The surface we are looking at is mostly helical, with exposed hydrophobic side chains, a few charges among them, and loops and a bit of strand around the edge. It belongs to an alkyl sulfatase C-terminal domain-containing protein from Methanomicrobia, and a 63-residue minibinder covers it.

Here is the target: MKITPGGFGAIDDHFVPFMPISDLLRIMAVRLNATKSLDKDMIVALSLTDMKNRAEPSDYSLHIRTGILEALPKEAETAEFTVATDSLVWKNLGLGKLDPHEAVEKGEVTITGGEPEAFYEFLGLFN

And here is the starting binder: SDDFYQKLLEIADELRRRAEEEPEGGDNYLRIYFAYFIADNIDNMSDEEAELLARKLEYIFRR

Predicted starting complex, target first:
Amino acid sequence: MKITPGGFGAIDDHFVPFMPISDLLRIMAVRLNATKSLDKDMIVALSLTDMKNRAEPSDYSLHIRTGILEALPKEAETAEFTVATDSLVWKNLGLGKLDPHEAVEKGEVTITGGEPEAFYEFLGLFN
Amino acid sequence: SDDFYQKLLEIADELRRRAEEEPEGGDNYLRIYFAYFIADNIDNMSDEEAELLARKLEYIFRR
């Protein structure tokens, strides 16, 4: 996954905590690699563990189909697996600032309903 | 014609222009991010990738 990360500083580390999840999901939708994801039809459930008392929802359905990410703020009805993590960790993963293998190894991300390898493959669909 | 590369360059210019025009806008950082994303990737895109990216960005920033 290769994007020139924040070369002009729009997404610098000090701003990431204040960035809305909806903006991150828009960034991820743009970064979804068309070629890698054209033959996909999969749903991943995202559960953000630190959203109690925040305005944004804690649960998202991430549906990849034919090169498109549809991210909806709702519990996924079916999903290949669930990703549980706090919002800062998720934003750093989606921006390419954090290695997903390290995040899982350190317990910052919990995968349920599937194997961590499926999570690495999922994130590998993004540039 | 369907020159999506030229369309992407125009989108990047518009994103920068909108950020300058509305300096207090909450989306300005995102506009600048996508303008740089286009600049950084445009030389390595196929026609199909450029078309999809242009459509995604038009949807995100639709008037």
């Amino acid at each position: 996954m290769k994007i020139t990360p924040g070369g002009f500083g729009a997404i610098d580390d000090h701003f990431v905590p204040f960035m809305p999840i909806s903006d991150l999901l828009r960034i991820m939708a743009v970064r979804l690699n068309a070629t890698k994801s054209l033959d996909k039809d999969m749903i991943v459930a995202l559960s953000l563990t630190d959203m109690k008392n925040r305005a944004e929802p804690s649960d998202y359905s991430l549906h990849i189909r034919t090169g498109i990410l549809e991210a909806l703020p709702k519990e996924a009805e079916t999903a290949e697996f669930t990703v549980a993590t706090d919002s800062l960790v998720w934003k750093n993963l989606g921006l390419g600032k954090l290695d997903p293998h390290e995040a899982v190894e350190k317990g910052e991300v919990t995968i349920t309903g599937g194997e961590p390898e499926a999570f690495y493959e999922f994130l590998g669909l993004f540039n | 014609s369907d020159d999506f590369y030229q369309k992407l360059l125009e989108i990047a210019d518009e994103l920068r222009r909108r950020a300058e025009e509305e300096p207090e806008g909450g989306d300005n950082y995102l506009r600048i991010y996508f303008a740089y994303f286009i600049a950084d990737n445009i030389d390595n895109m196929s026609d199909e990738e450029a078309e999809l990216l242009a459509r995604k960005l038009e949807y995100i920033f639709r008037r």

The binder's second helix lays aromatic side chains across target F8, I11, I27 and V30, while its third reaches target R26 and I68. All the structures and outcomes here are computed predictions, with no measured affinity behind them. At each step, a script alters the incumbent, the best design so far, and we compare the two.

## Step 1: Position 34

We begin with F34→V, and predicted affinity decreases sharply. The phenylalanine, on the second helix, rests against target I27 and V30; with valine, the binder has no reliable placement. A short, branched side chain may fail to reach that patch, and valine also favors helices less.

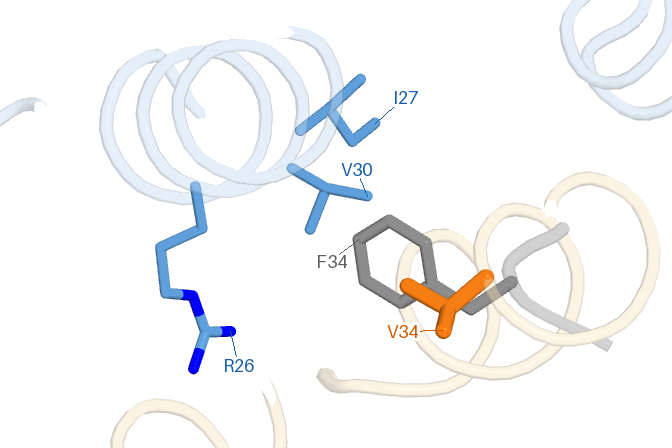
F34→V beside target R26, I27 and V30, with the old side chain gray, the new one orange and target residues blue. Only one of the repeated predictions is pictured each time, with dashes for its possible hydrogen bonds; the description keeps to bonds found in a majority of the models.

## Step 2: Positions 36, 53 and 56

With Y36→N, L53→K and K56→Q, the modelled interaction gets much stronger, and we carry all three forward. The binder shifts, and position 36 lets go of target F8. Where L53 only grazed target V30, K53 hydrogen-bonds to the backbone of target V30 and L32. Q56 keeps the backbone bond to target G67, trades target A29 for L32, and leans on V30.

Binder D27 also gains a salt bridge with target R26. Satisfying exposed backbone plausibly helps, but we cannot credit any one substitution.

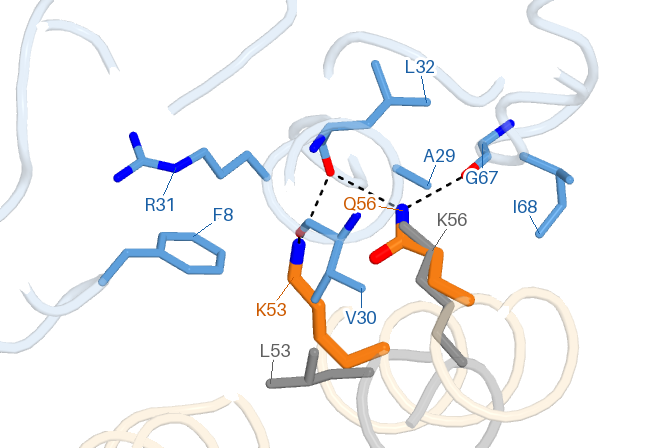
K56→Q and L53→K near target A29, V30, L32 and G67.

## Step 3: Positions 33, 41 and 56

Next come Y33→F, N41→V and Q56→L, which together score far below the incumbent. Each removes a hydrogen-bonding group: Y33 bonded to target R31 and the G9 backbone, N41 to the target's G7 backbone, and Q56 to its L32 and G67 backbone. No dependable pose remains, perhaps because hydrophobic replacements leave those partners unsatisfied.

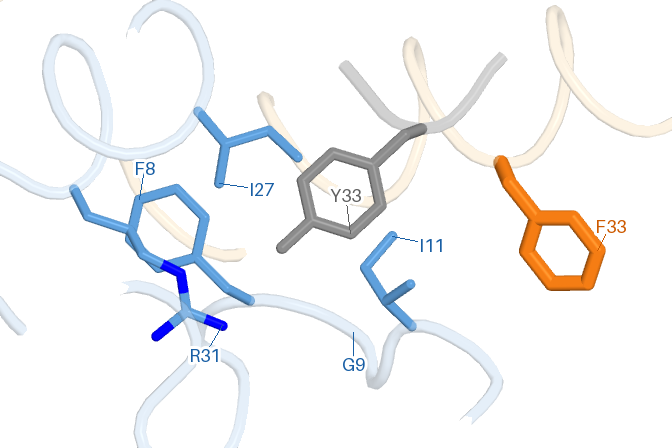
Y33→F, laid onto the incumbent's pose, near target G9, I11, I27 and R31.

## Step 4: Positions 29, 41 and 57

The combination Y29→H, N41→L and L57→I is expected to hurt badly. In the incumbent, Y29 sits against target F15 and hydrogen-bonds to target D23, N41 bonds to target G7, and L57 covers target V30. Histidine may be too short to do the tyrosine's job, though the variant's placement is too uncertain to tell.

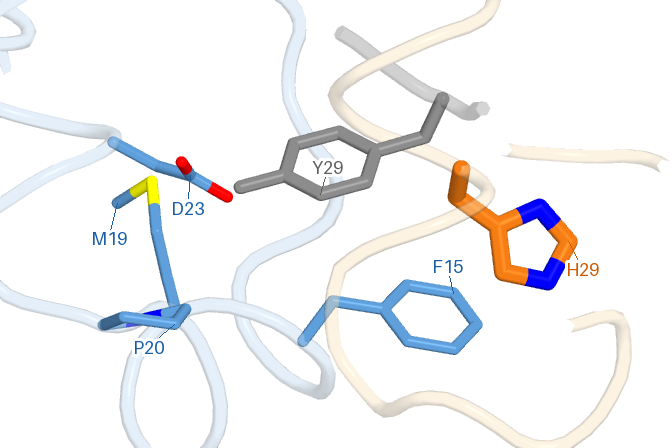
Y29→H near target F15, M19, P20 and D23.

## Step 5: Position 49

Now a charge reversal, E49→K, makes the modelled interaction much weaker. The glutamate, on the third helix, only brushes target A34, and the lysine only brushes target G6. Such faint contacts do not explain the loss.

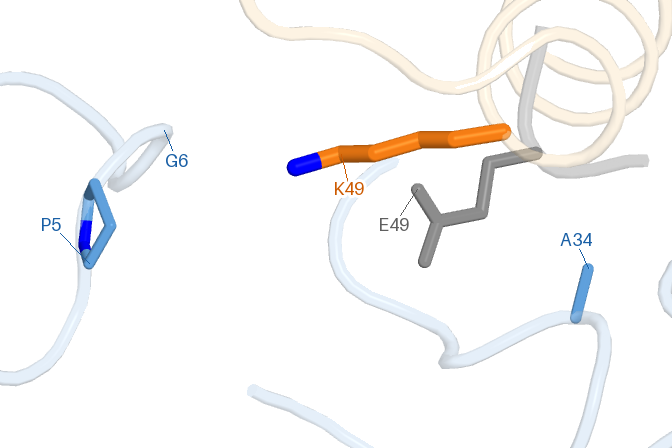
E49→K with target P5, G6 and A34.

## Step 6: Positions 34, 49 and 57

After F34→W, E49→W and L57→F, predicted affinity decreases steeply. Binder F34 and L57 both pressed on target V30, with E49 at the margin near target A34. The variant finds no convincing way to dock, and crowding around that valine is one possible reason.

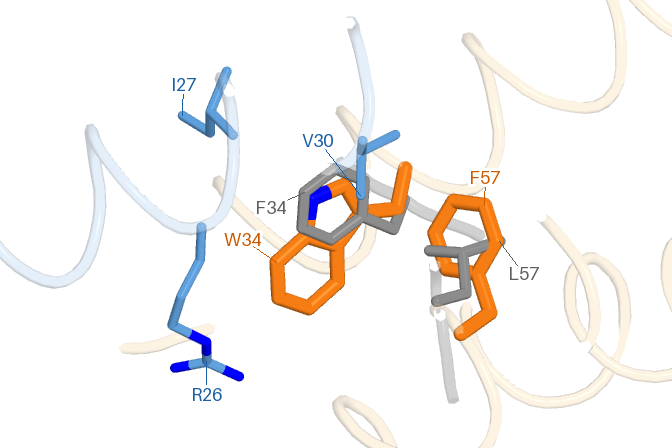
F34→W and L57→F near target R26, I27 and V30.

## Step 7: Position 30

On its own, L30→K scores far below the incumbent. The leucine lies across target D23, R26 and I27. Lysine keeps only D23, forming a salt bridge with it, while the binder shifts and its D27 loses the bridge to target R26. The new ion pair seems a poor exchange for the packing and pairing it displaces.

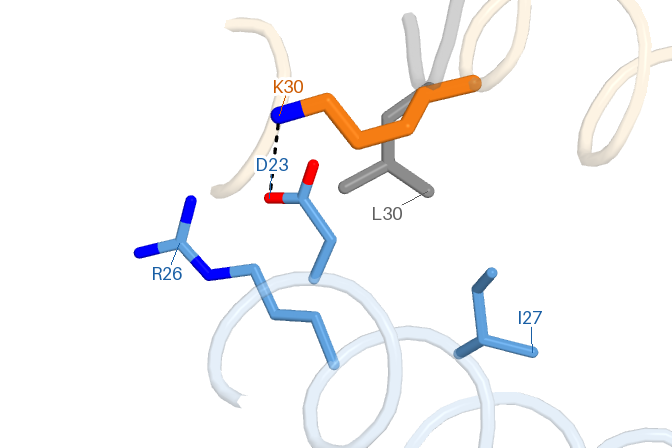
L30→K beside target D23, R26 and I27.

## Step 8: Positions 34, 60 and 61

Here we have F34→W, I60→S and F61→L, and the modelled interaction gets far weaker. Tryptophan keeps target V30 but trades I27 for R26. Serine bonds to the target's R26 backbone, giving up isoleucine's packing against R26 and V30, and position 61 stays marginal. Binder D27 again loses its salt bridge. Reduced hydrophobic cover may contribute.

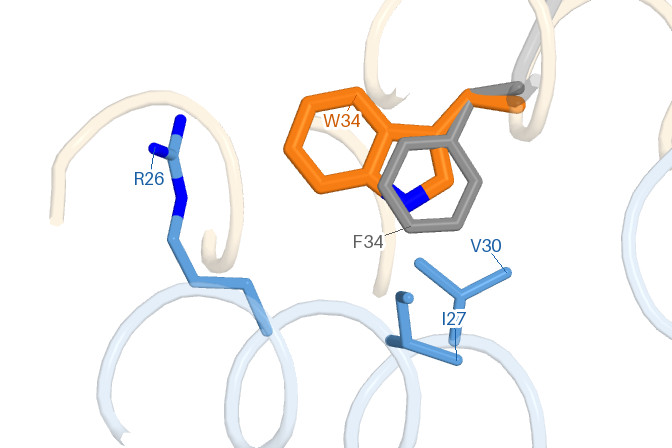
F34→W beside target R26, I27 and V30.

## Step 9: Position 34

With F34→K, predicted affinity increases, giving us a new incumbent. Lysine leaves target I27 but still lies against V30, presumably through its long hydrocarbon stem. Its charge sits near target R26, which should be unfavorable. However, the binder shifts, bringing its F37 onto target R31 and N127 and its L52 onto target T35. Those gains may outweigh the repulsion.

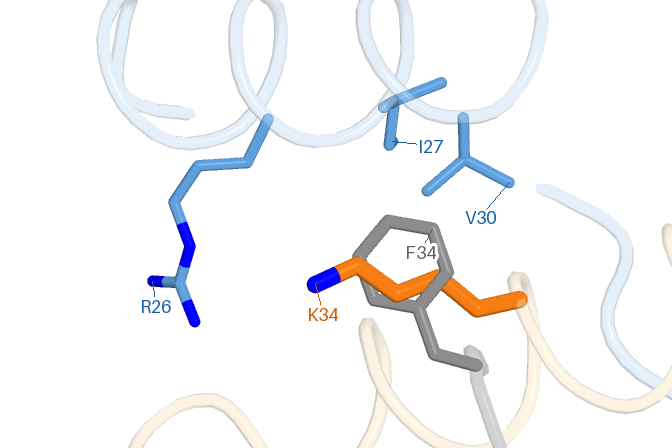
F34→K beside target R26, I27 and V30.

## Step 10: Position 37

The substitution F37→T is expected to hurt. The ring spans target V30, R31 and N127, whereas threonine scarcely reaches R31. Binder Y33 also loses its hydrogen bond to that arginine, and binder L57 comes off target V30, so the ring may support its neighbors' contacts too.

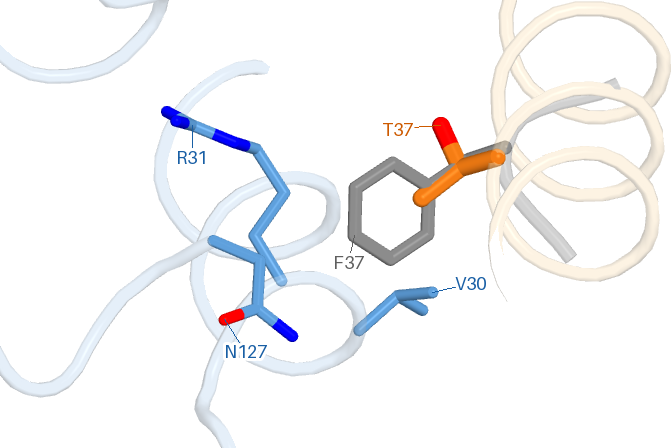
F37→T near target V30, R31 and N127.

## Step 11: Positions 32, 37 and 60

Together, I32→Q, F37→Y and I60→R score far below the incumbent. Tyrosine keeps the ring's contacts and adds hydrogen bonds to target N127, while binder position 32 stays peripheral. But R60 loosens the contact with target A29, binder F61 leaves target V30, and Y33 loses its bond to target R31. The added bonds apparently cannot compensate.

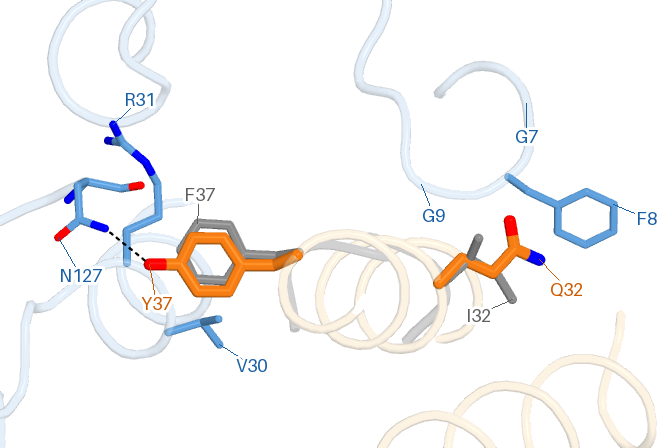
F37→Y and I32→Q near target F8, G9, V30, R31 and N127.

## Step 12: Position 37

With F37→M, the modelled interaction gets weaker. Methionine holds target V30 but not R31 or N127, and binder Y33 now rests against that arginine without hydrogen-bonding to it. Taken with threonine, this suggests that the ring's broad, flat shape matters.

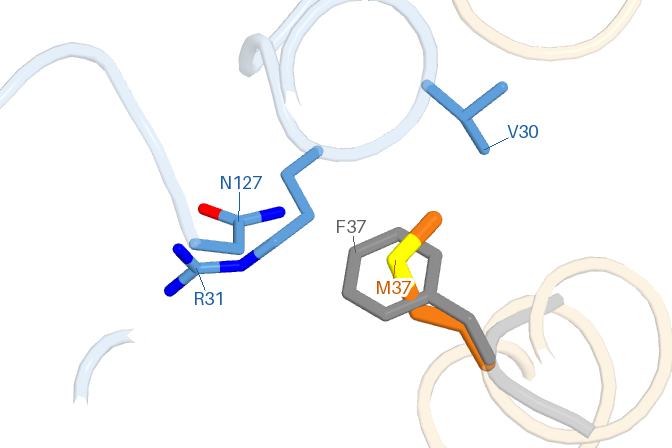
F37→M near target V30, R31 and N127.

## Step 13: Positions 34, 37 and 53

For K34→P, F37→Y and K53→I, predicted affinity decreases greatly. No trustworthy pose emerges, so we can only infer why. Proline probably distorts the second helix where it meets target V30, and isoleucine cannot replace K53's bonds to the target backbone. The tyrosine's part is unknown.

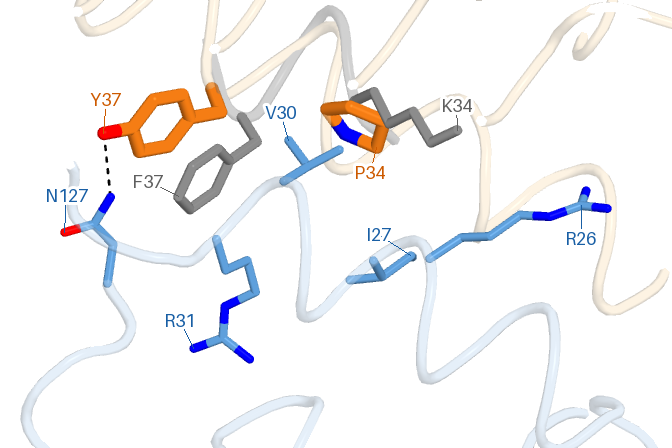
F37→Y and K34→P near target R26, V30, R31 and N127.

## Step 14: Positions 32, 33 and 34

Three adjacent substitutions, I32→L, Y33→L and K34→R, are expected to hurt considerably. Binder L32 makes no lasting contact, and R34, like lysine, touches target V30 near R26. L33 keeps target I11 and I27 but cannot hydrogen-bond to target R31. That missing bond is a reasonable suspect, although the whole binder also moves.

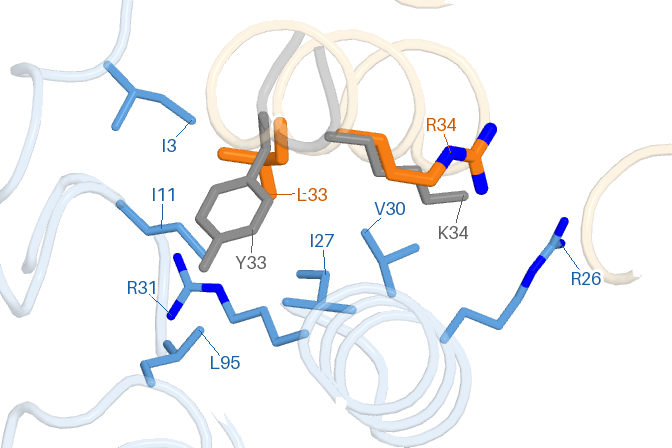
Y33→L and K34→R near target I11, R26, I27, V30 and R31.

## Step 15: Position 60

The substitution I60→L leaves predicted affinity about the same, so the incumbent stays. Leucine keeps target A29 and also reaches V30. An extra contact need not bring a gain.

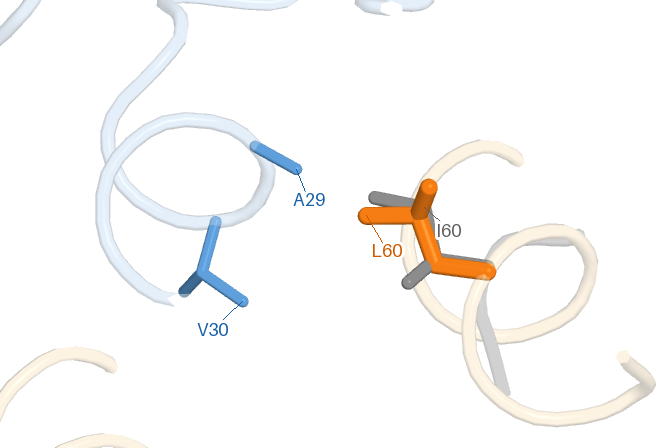
I60→L beside target A29 and V30.

## Step 16: Positions 25, 34 and 60

With G25→S, K34→E and I60→L, the design scores above the incumbent, and all three are kept. Glutamate still lies against target V30, but replaces the repulsion from target R26 with a salt bridge. Binder L30 regains its contact with that arginine, although the binder's own R31 brings a like charge close.

The salt bridge is the likeliest explanation, since L60 alone was neutral and S25 sits in a loop without stable target contact. Still, no variant isolates it.

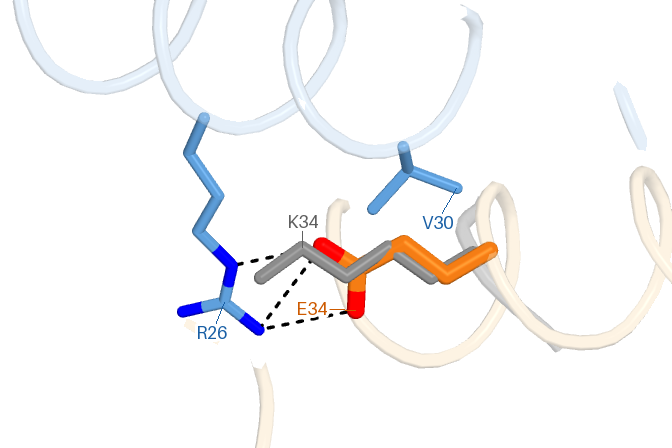
K34→E beside target R26 and V30.

## The design and its target

That step gives us the overall best design, predicted to bind far more strongly than the start, with a confidently modelled interface. It carries G25→S, F34→E, Y36→N, L53→K, K56→Q and I60→L.

Here is its sequence: SDDFYQKLLEIADELRRRAEEEPESGDNYLRIYEANFIADNIDNMSDEEAELKARQLEYLFRR

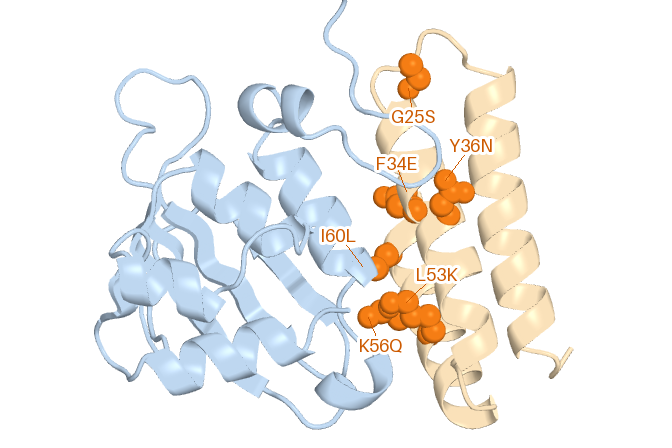
The whole complex, with the target pale blue, the binder pale orange and side chains that differ from the start as orange spheres.

So what does this target want? On the binder's second helix, the predictions favor leucine at 30 over target I27, and phenylalanine at 37 across target V30, R31 and N127. Position 34 does best with a flexible side chain that reaches target V30, apparently better still when it pairs with target R26. Tyrosines at 29 and 33 combine packing with hydrogen bonds to target D23 and R31, though neither is tested alone.

On the third helix, the predictions favor lysine at 53 and glutamine at 56 bonding to the target backbone, again on evidence from combined substitutions, with hydrophobic residues at 57, 60 and 61 around target V30. They argue against lysine at 30 or 49, valine at 34 and losing the ring at 37, and, less directly, against proline or tryptophan at 34 and replacing hydrogen-bonding side chains with purely hydrophobic ones.